Student: The target is an isomerase from Actinomycetes: MPQITVQYPAALAVGFDRRGFALAAHAAASDLISSALEGFKTRFLVLDETVVGDGNPNSHMLHAIVDILPGRPEELKTRLGKLVLGLLEAHLTIPSAYSVQVTTEIRELHRYHQRVLP

The starting binder is a nanobody, numbered sequentially along its chain rather than by an antibody scheme: QVQLVESGGGLVQPGGSLRLSCAASRSLSGLVGVGWYRQAPGKERESVASHYLGDFLEYADSVKGRFTISRDNAKNTVYLQMNSLKPEDTAVYYCTTIDLRNGERSWGQGTQVTVSS

Predicted complex (target, then binder):
Amino acid sequence: MPQITVQYPAALAVGFDRRGFALAAHAAASDLISSALEGFKTRFLVLDETVVGDGNPNSHMLHAIVDILPGRPEELKTRLGKLVLGLLEAHLTIPSAYSVQVTTEIRELHRYHQRVLP
Amino acid sequence: QVQLVESGGGLVQPGGSLRLSCAASRSLSGLVGVGWYRQAPGKERESVASHYLGDFLEYADSVKGRFTISRDNAKNTVYLQMNSLKPEDTAVYYCTTIDLRNGERSWGQGTQVTVSS
């Protein structure tokens, strides 16, 4: 059941449509990897301080980790990473002064267990 | 809400070709993915071809090399070029999209493709 974690700096928050990104990513990824829509969970972690490269204050980053169950082909995981990357880009409005490195990583869940409550 | 209108279906002989069109009621740039599904009588609806954001294309194994999905952003139209058609391709073909802003999926009404001698 996919778990998506997006780490982003506070400087990018105003231009980042987080809810729109999550809803689009859940729908598209559900199709791509044949995983039920209701299993997708996305959280956003705002970062107080980031340092990129040589420390230029206008250099920023945003990183998404997509954790899925094991067993999917490597090619499909590459396609998923590119899909999520494109969706992040589409939901970000970046000030012209900034240079932002947007990255994604696909990971496989180890010993994943779920219960729906109540 | 996105309205989708398919056209181009019909009766064709085995080995023939058809080009399906799907006109969208709004800009394709506001969509995450566009694609084609099909449903034959008594079978589940299955994905045929998809064009996702970032030039990511996906085809069902049964149609690879024979079908090509494309789009014309200026006309807000998605195409499915179907070559070397087989009787097994007989189905209702549906255009589908996912909204970039809210993840809503939209479906067209479908267009019948019949491959028969």

Where do they meet?

Tutor: Mostly on the target's helices. Target Ala27, Ala28, Leu32, Leu83, Gly86, Leu87, Ala90 and His91 form a largely nonpolar surface, accompanied by charged Asp31, Arg79 and, in a loop, Asp17. All structures and binding effects here are computed, not measured in an experiment.

Student: Round one pairs p.Leu53Ile with p.Arg105Lys. Binder Leu53, in CDR2, rests on target Gly86 and Leu87, while Arg105, in CDR3, forms a salt bridge with target Asp31. What happens?

Tutor: The modelled interface improves, and this becomes the incumbent, the best design so far, on which further mutations are made. Ile53 touches Leu87 and Lys105 keeps the bridge. The contacts don't explain the gain or assign it to either mutation.

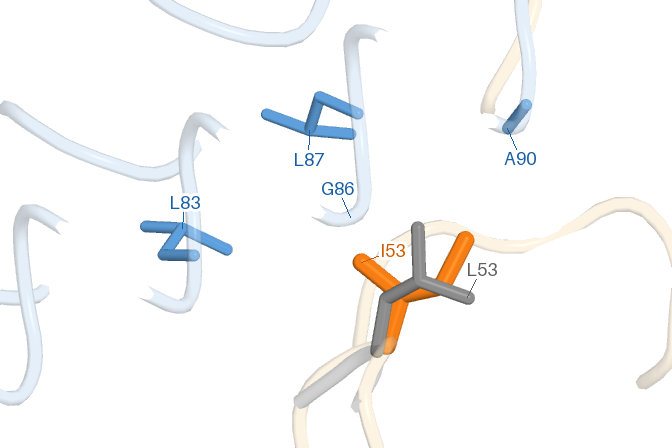
p.Leu53Ile beside target Gly86 and Leu87, with the old side chain gray, the new one orange and target residues blue. Dashes in these pictures mark polar contacts in a single prediction; only those that persist from model to model count as bonds in the text.

Student: What about p.Lys105Gly, at the lysine paired with target Asp31?

Tutor: It is predicted to diminish binding sharply, and no reliable pose emerges. Glycine has no side chain to offer the aspartate, so losing the salt bridge is the likely cause.

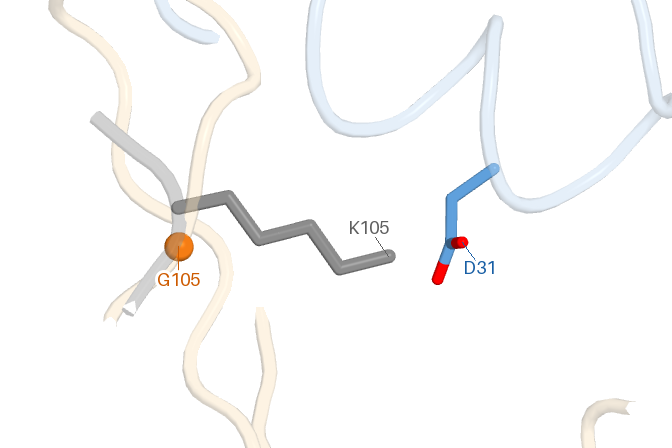
p.Lys105Gly overlaid on the earlier pose, with target Asp31.

Student: Next come p.Ile53Phe and p.Asn102Glu. Binder Ile53 lies against target Leu87, and Asn102, in CDR3, grazes target Leu23.

Tutor: The pair comes out behind in the prediction. Phe53 spreads over target Gly86, Leu87 and Ala90, while Glu102 brushes Arg19 and Leu23. Broader contact need not mean a better fit, though either mutation could be responsible.

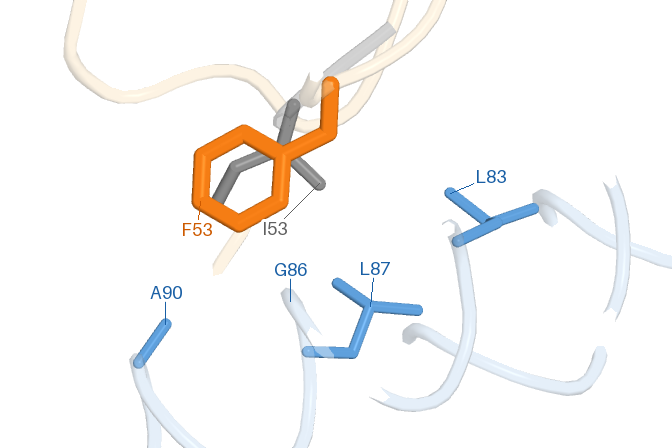
p.Ile53Phe with target Leu83, Gly86, Leu87 and Ala90.

Student: In the incumbent, CDR2's Tyr52 leans on target Leu32 and Leu83. How does p.Tyr52Asp fare?

Tutor: The modelled interface deteriorates badly, leaving the binder without a dependable position. Aspartate probably cannot replace a ring against leucines, and its charge may repel target Asp31.

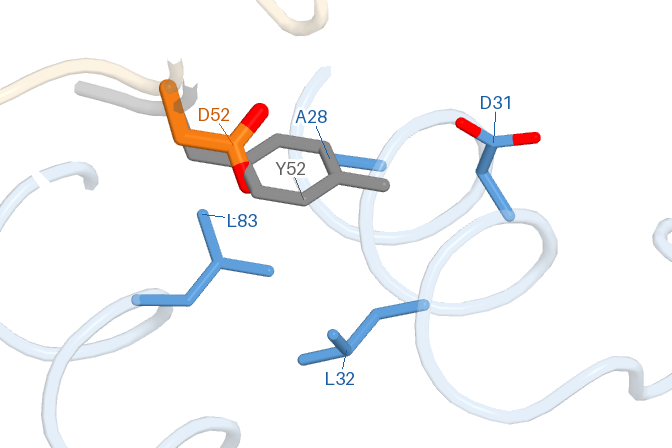
p.Tyr52Asp overlaid on the earlier pose, with target Asp31, Leu32 and Leu83.

Student: Binder Ile98, in CDR3, sits against target Ala27 and Ala28. What does p.Ile98Leu do?

Tutor: It falls far behind in the prediction, with no trustworthy pose. Leucine has the same size and greasiness but branches farther from the backbone. Alanines leave a helix surface shallow, so I infer that exact shape matters here.

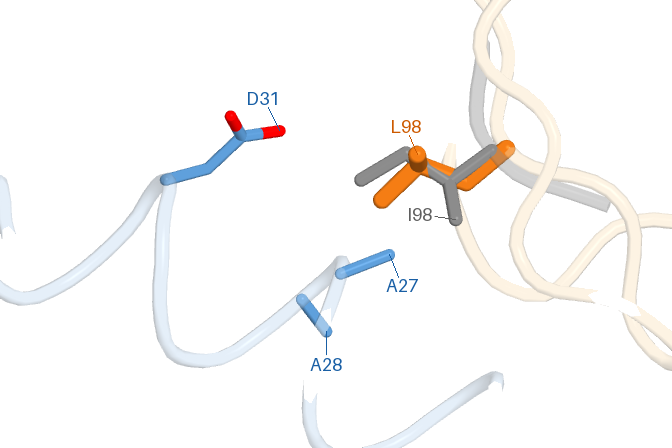
p.Ile98Leu with target Ala27, Ala28 and Asp31.

Student: And p.Ile98Tyr, facing those same alanines?

Tutor: Predicted binding drops steeply, and the complex is uncertain. A long, flat ring may not fit where the compact isoleucine does.

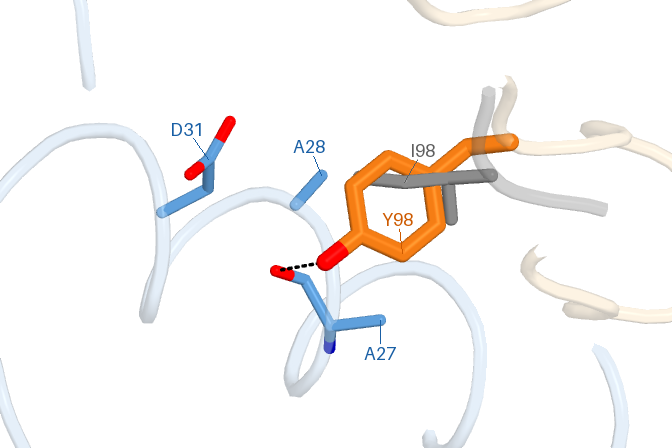
p.Ile98Tyr with target Ala27, Ala28 and Asp31.

Student: p.Ile98Lys puts a positive charge at that alanine contact, near target Asp31.

Tutor: The modelled interface deteriorates severely, and no convincing arrangement appears. Any attraction to the aspartate apparently fails to compensate for losing isoleucine's nonpolar fit.

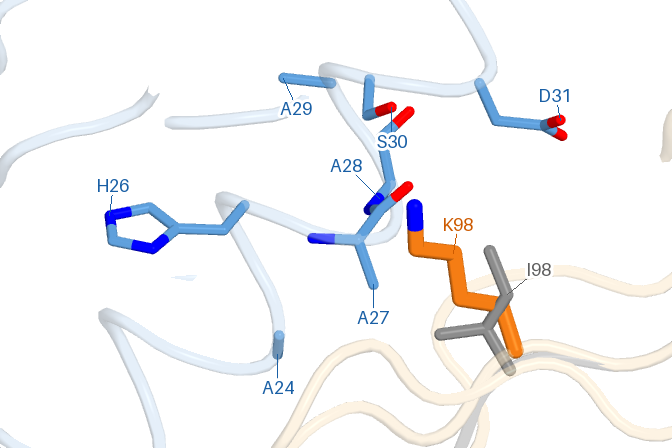
p.Ile98Lys overlaid on the earlier pose, with target Ala27, Ala28 and Asp31.

Student: Suppose p.Tyr52Asp comes with p.Ile53Gly, changing the binder's contacts with target Leu32 and Leu83, and with Leu87, respectively?

Tutor: That lands far behind in the prediction, without a credible pose. Asp52 alone already does this, so the glycine's own effect is hidden; it offers no rescue.

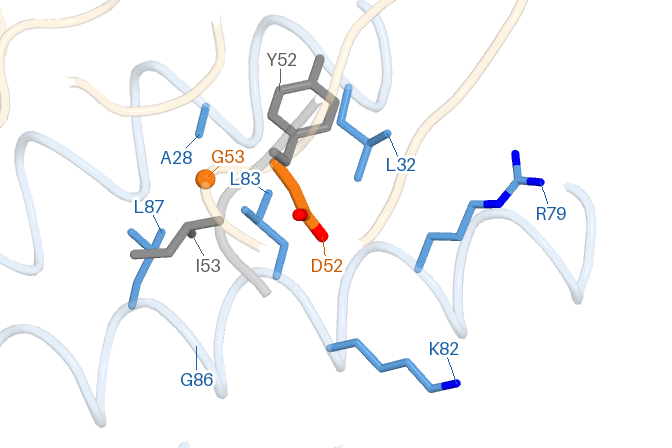
p.Tyr52Asp and p.Ile53Gly overlaid on the earlier pose, with target Leu32, Leu83 and Leu87.

Student: CDR3's Leu100 nestles against target Ala90 and His91, with a backbone hydrogen bond to His91. What of p.Leu100Val?

Tutor: It is predicted to diminish binding greatly. The hydrogen bond survives but the packing goes, even as binder Val32 gains target Ala28 and Ile53 gains Gly86. Valine is probably too short to fill the spot.

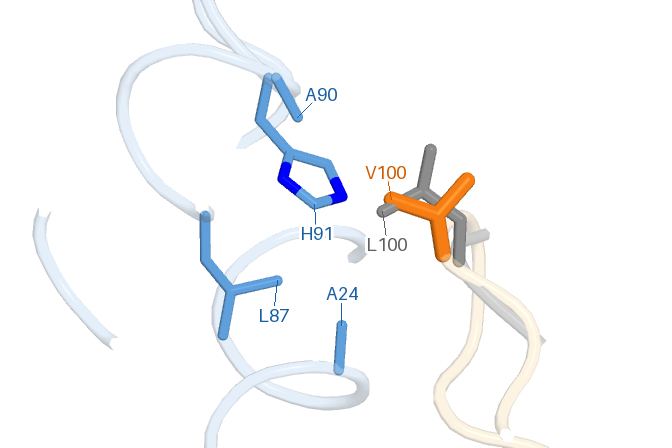
p.Leu100Val with target Ala24, Leu87, Ala90 and His91.

Student: Then p.Leu100Phe, at the same contact with target Ala90 and His91?

Tutor: Here too the modelled interface deteriorates heavily, now with no reliable pose. With smaller and larger side chains both losing, the space seems suited to leucine.

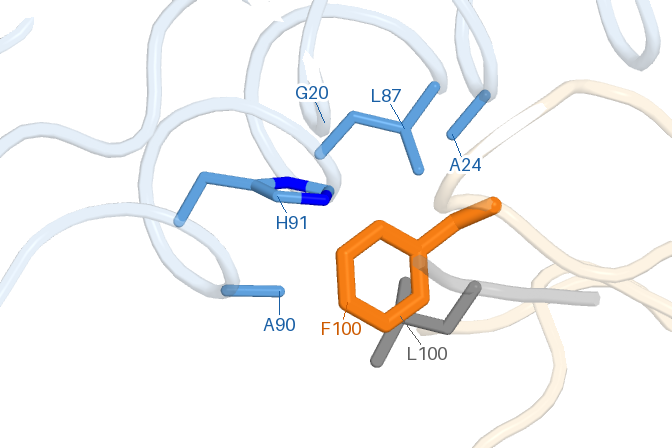
p.Leu100Phe overlaid on the earlier pose, with target Ala24, Ala90 and His91.

Student: Back at binder Ile98, over target Ala27 and Ala28, how does p.Ile98Asn do?

Tutor: It trails by a wide margin in the prediction, its placement unresolved. A polar amide finds no hydrogen-bond partner in methyl groups, and it lacks isoleucine's shape.

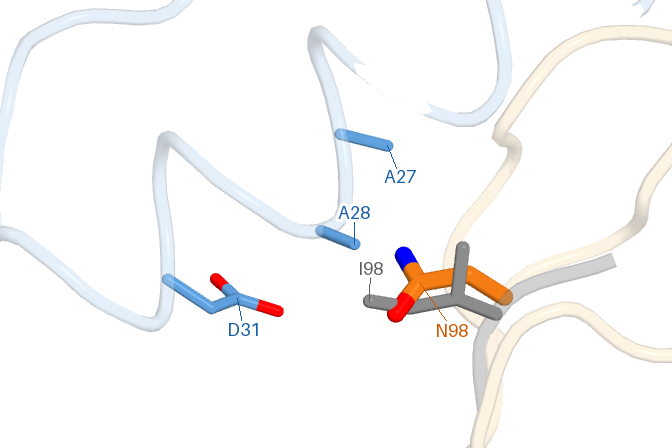
p.Ile98Asn with target Ala27, Ala28 and Asp31.

Student: p.Lys105Leu swaps the binder's partner for target Asp31 for a nonpolar side chain.

Tutor: Expected binding falls a long way, and no pose is dependable. Leucine does no more to hold the complex than glycine, which suggests the position needs charge rather than mere bulk.

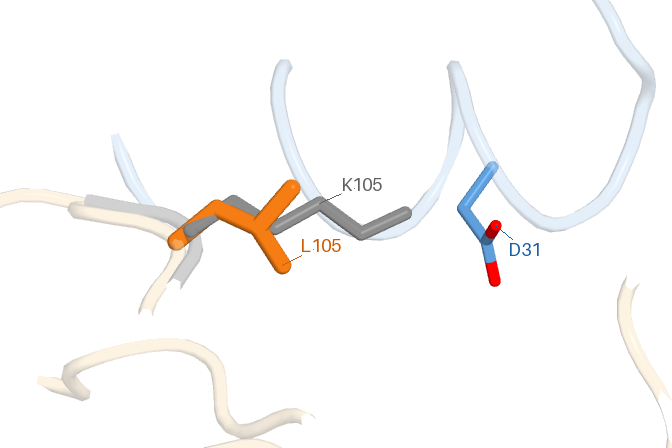
p.Lys105Leu with target Asp31.

Student: Now p.Phe56Tyr with p.Ile98Phe. CDR2's Phe56 lies across target Leu32, Arg79 and Leu83, and Ile98 covers the alanine pair.

Tutor: Together they are predicted to diminish binding drastically, with no settled complex. The other replacements at 98 make Phe98 the suspect, but Tyr56's hydroxyl cannot be judged separately.

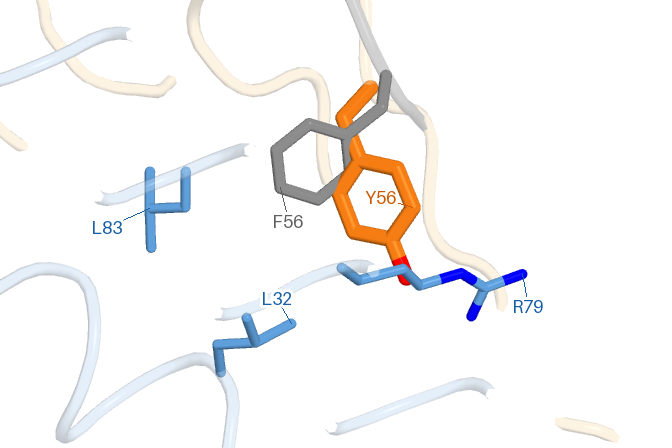
p.Phe56Tyr overlaid on the earlier pose, with target Leu32, Arg79 and Leu83.

Student: Binder Glu58, in CDR2, presses against target Arg79 and forms a salt bridge with it. What follows from p.Glu58Thr?

Tutor: It comes out ahead in the prediction and becomes the incumbent. Thr58 hydrogen-bonds to Arg79. Binder Ile53 picks up target Gly86, while framework Tyr37 loses a hydrogen bond to target Asp31. Perhaps a short polar group serves the arginine at less cost in flexibility and lost hydration than glutamate.

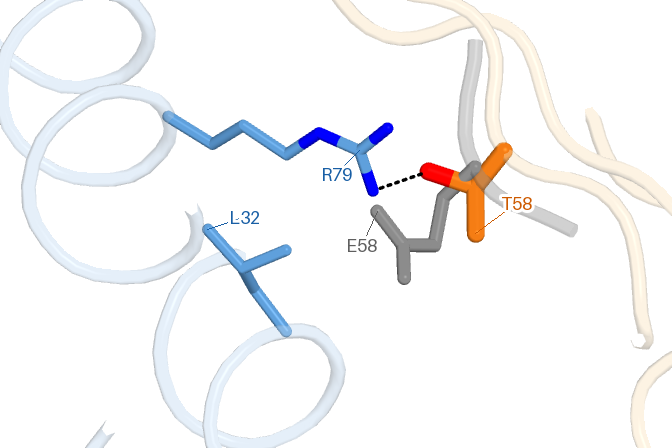
p.Glu58Thr with target Leu32 and Arg79.

Student: Take p.Thr58Tyr with p.Asn102Phe. Thr58 has that bond to target Arg79, and Asn102 only skims target Leu23.

Tutor: The modelled interface deteriorates markedly, and the binder sits differently. Tyr58 now meets target Arg19 and Leu23, while Phe102 finds no lasting contact. The added bulk may disfavor the earlier pose, though neither ring can be singled out.

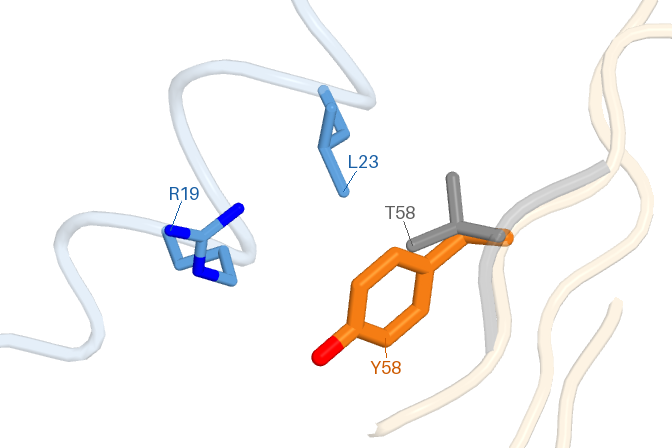
p.Thr58Tyr with target Arg19 and Leu23, the old binder overlaid on the new pose.

Student: What about p.Tyr52Lys plus p.Ile98Phe? In this incumbent, Tyr52 hydrogen-bonds to target Asp31, and Ile98 still rests on Ala27 and Ala28.

Tutor: They finish far behind in the prediction, with no believable pose. Lysine could in principle pair with Asp31, but both positions have already proved sensitive, and either change might explain the loss.

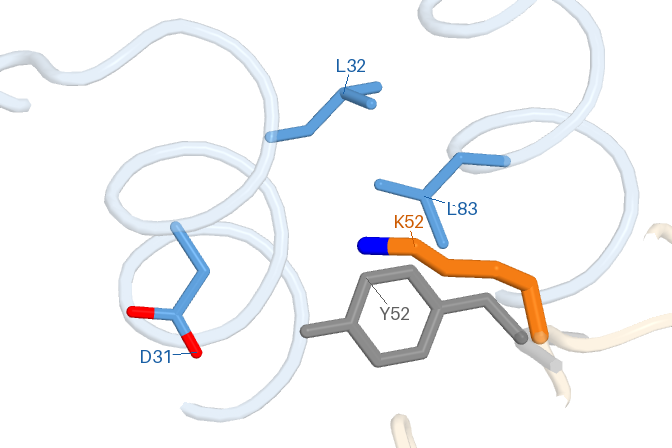
p.Tyr52Lys overlaid on the earlier pose, with target Asp31, Leu32 and Leu83.

Student: p.Lys105Arg restores the starting residue at the salt bridge to target Asp31.

Tutor: It is predicted to diminish binding, though less than the uncharged replacements did. Arg105 keeps the bridge, but binder Ile53 loses target Gly86. Charge seems the main requirement, with lysine's smaller tip perhaps seating the binder better. This hints that Lys105 helped in round one.

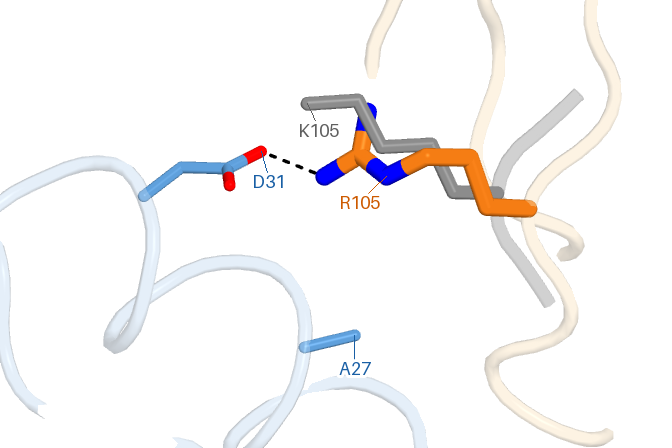
p.Lys105Arg with target Ala27 and Asp31.

Student: In CDR1, Val32 touches target Leu87. How does p.Val32Tyr turn out?

Tutor: The modelled interface deteriorates a great deal, and the binder's position becomes uncertain. Valine sits close to both target helices, where a tyrosine probably lacks room.

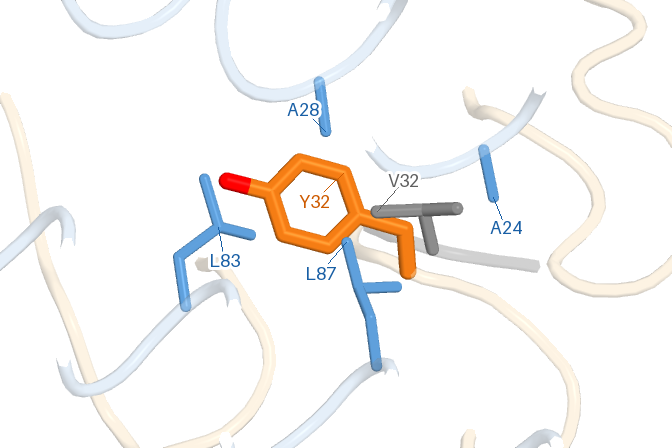
p.Val32Tyr with target Ala24, Ala28, Leu83 and Leu87.

Student: Consider p.Gly33Met with p.Leu57Asp. CDR1's Gly33 has no consistent target contact, and CDR2's Leu57 just brushes target Arg79.

Tutor: The pair is predicted to boost binding substantially and becomes the incumbent. Met33 only grazes target Asp31, and Asp57 only grazes Arg79. Elsewhere, binder Val32 gains target Ala28, Phe56 gains Lys82, and Tyr37 recovers its hydrogen bond to Asp31. Methionine might brace the neighboring side chains, and aspartate might suit the nearby positive charge, but the direct contacts explain little and neither mutation is isolated.

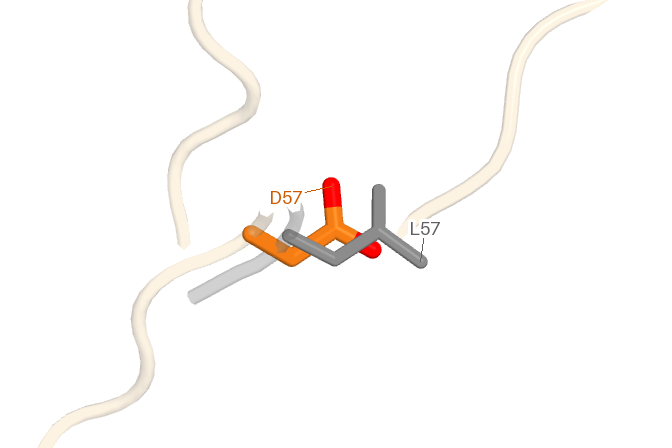
Close-up of p.Leu57Asp, with no target residue near enough to be drawn.

Student: Which design is best overall?

Tutor: That one. It carries p.Gly33Met, p.Leu53Ile, p.Leu57Asp, p.Glu58Thr and p.Arg105Lys, and comes out far ahead of the start in the prediction, with a confidently modelled interface: QVQLVESGGGLVQPGGSLRLSCAASRSLSGLVMVGWYRQAPGKERESVASHYIGDFDTYADSVKGRFTISRDNAKNTVYLQMNSLKPEDTAVYYCTTIDLRNGEKSWGQGTQVTVSS

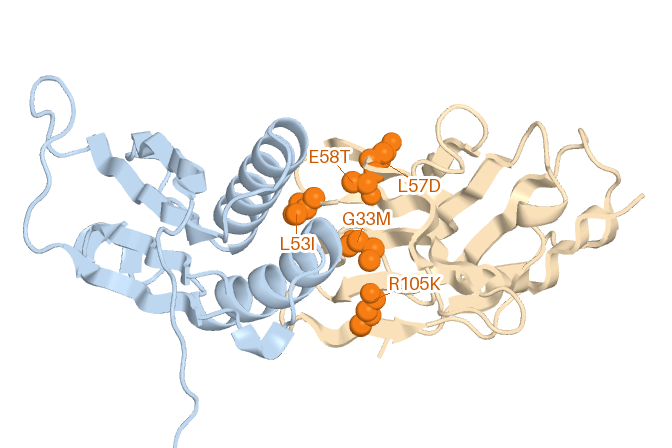
The whole final complex, with the target pale blue, the binder pale orange and side chains that differ from the start as orange spheres.

Student: So what does this target want from a binder?

Tutor: The predictions favor closely fitted nonpolar side chains on its helices: binder Ile98 on target Ala27 and Ala28, Leu100 on Ala90 and His91, a small Val32 on Ala28 and Leu87, and Ile53 on Gly86 and Leu87. The binder's aromatic Tyr52 and Phe56 cover target Leu32 and Leu83, with Phe56 also reaching Arg79 and Lys82.

Around that core, they favor a positive charge at binder 105, preferably lysine, for target Asp31, which also accepts hydrogen bonds from Tyr37 and Tyr52. Binder Arg101 pairs with target Asp17, though no round tests it. Beside target Arg79, a small polar Thr58 is preferred to glutamate, and Met33 with Asp57 is favored as a pair.

They argue against rings at binder 32, 98 or 100, shortening Leu100, aspartate at 52, an uncharged 105, and charged or polar residues at 98, where even leucine is a poor stand-in for isoleucine.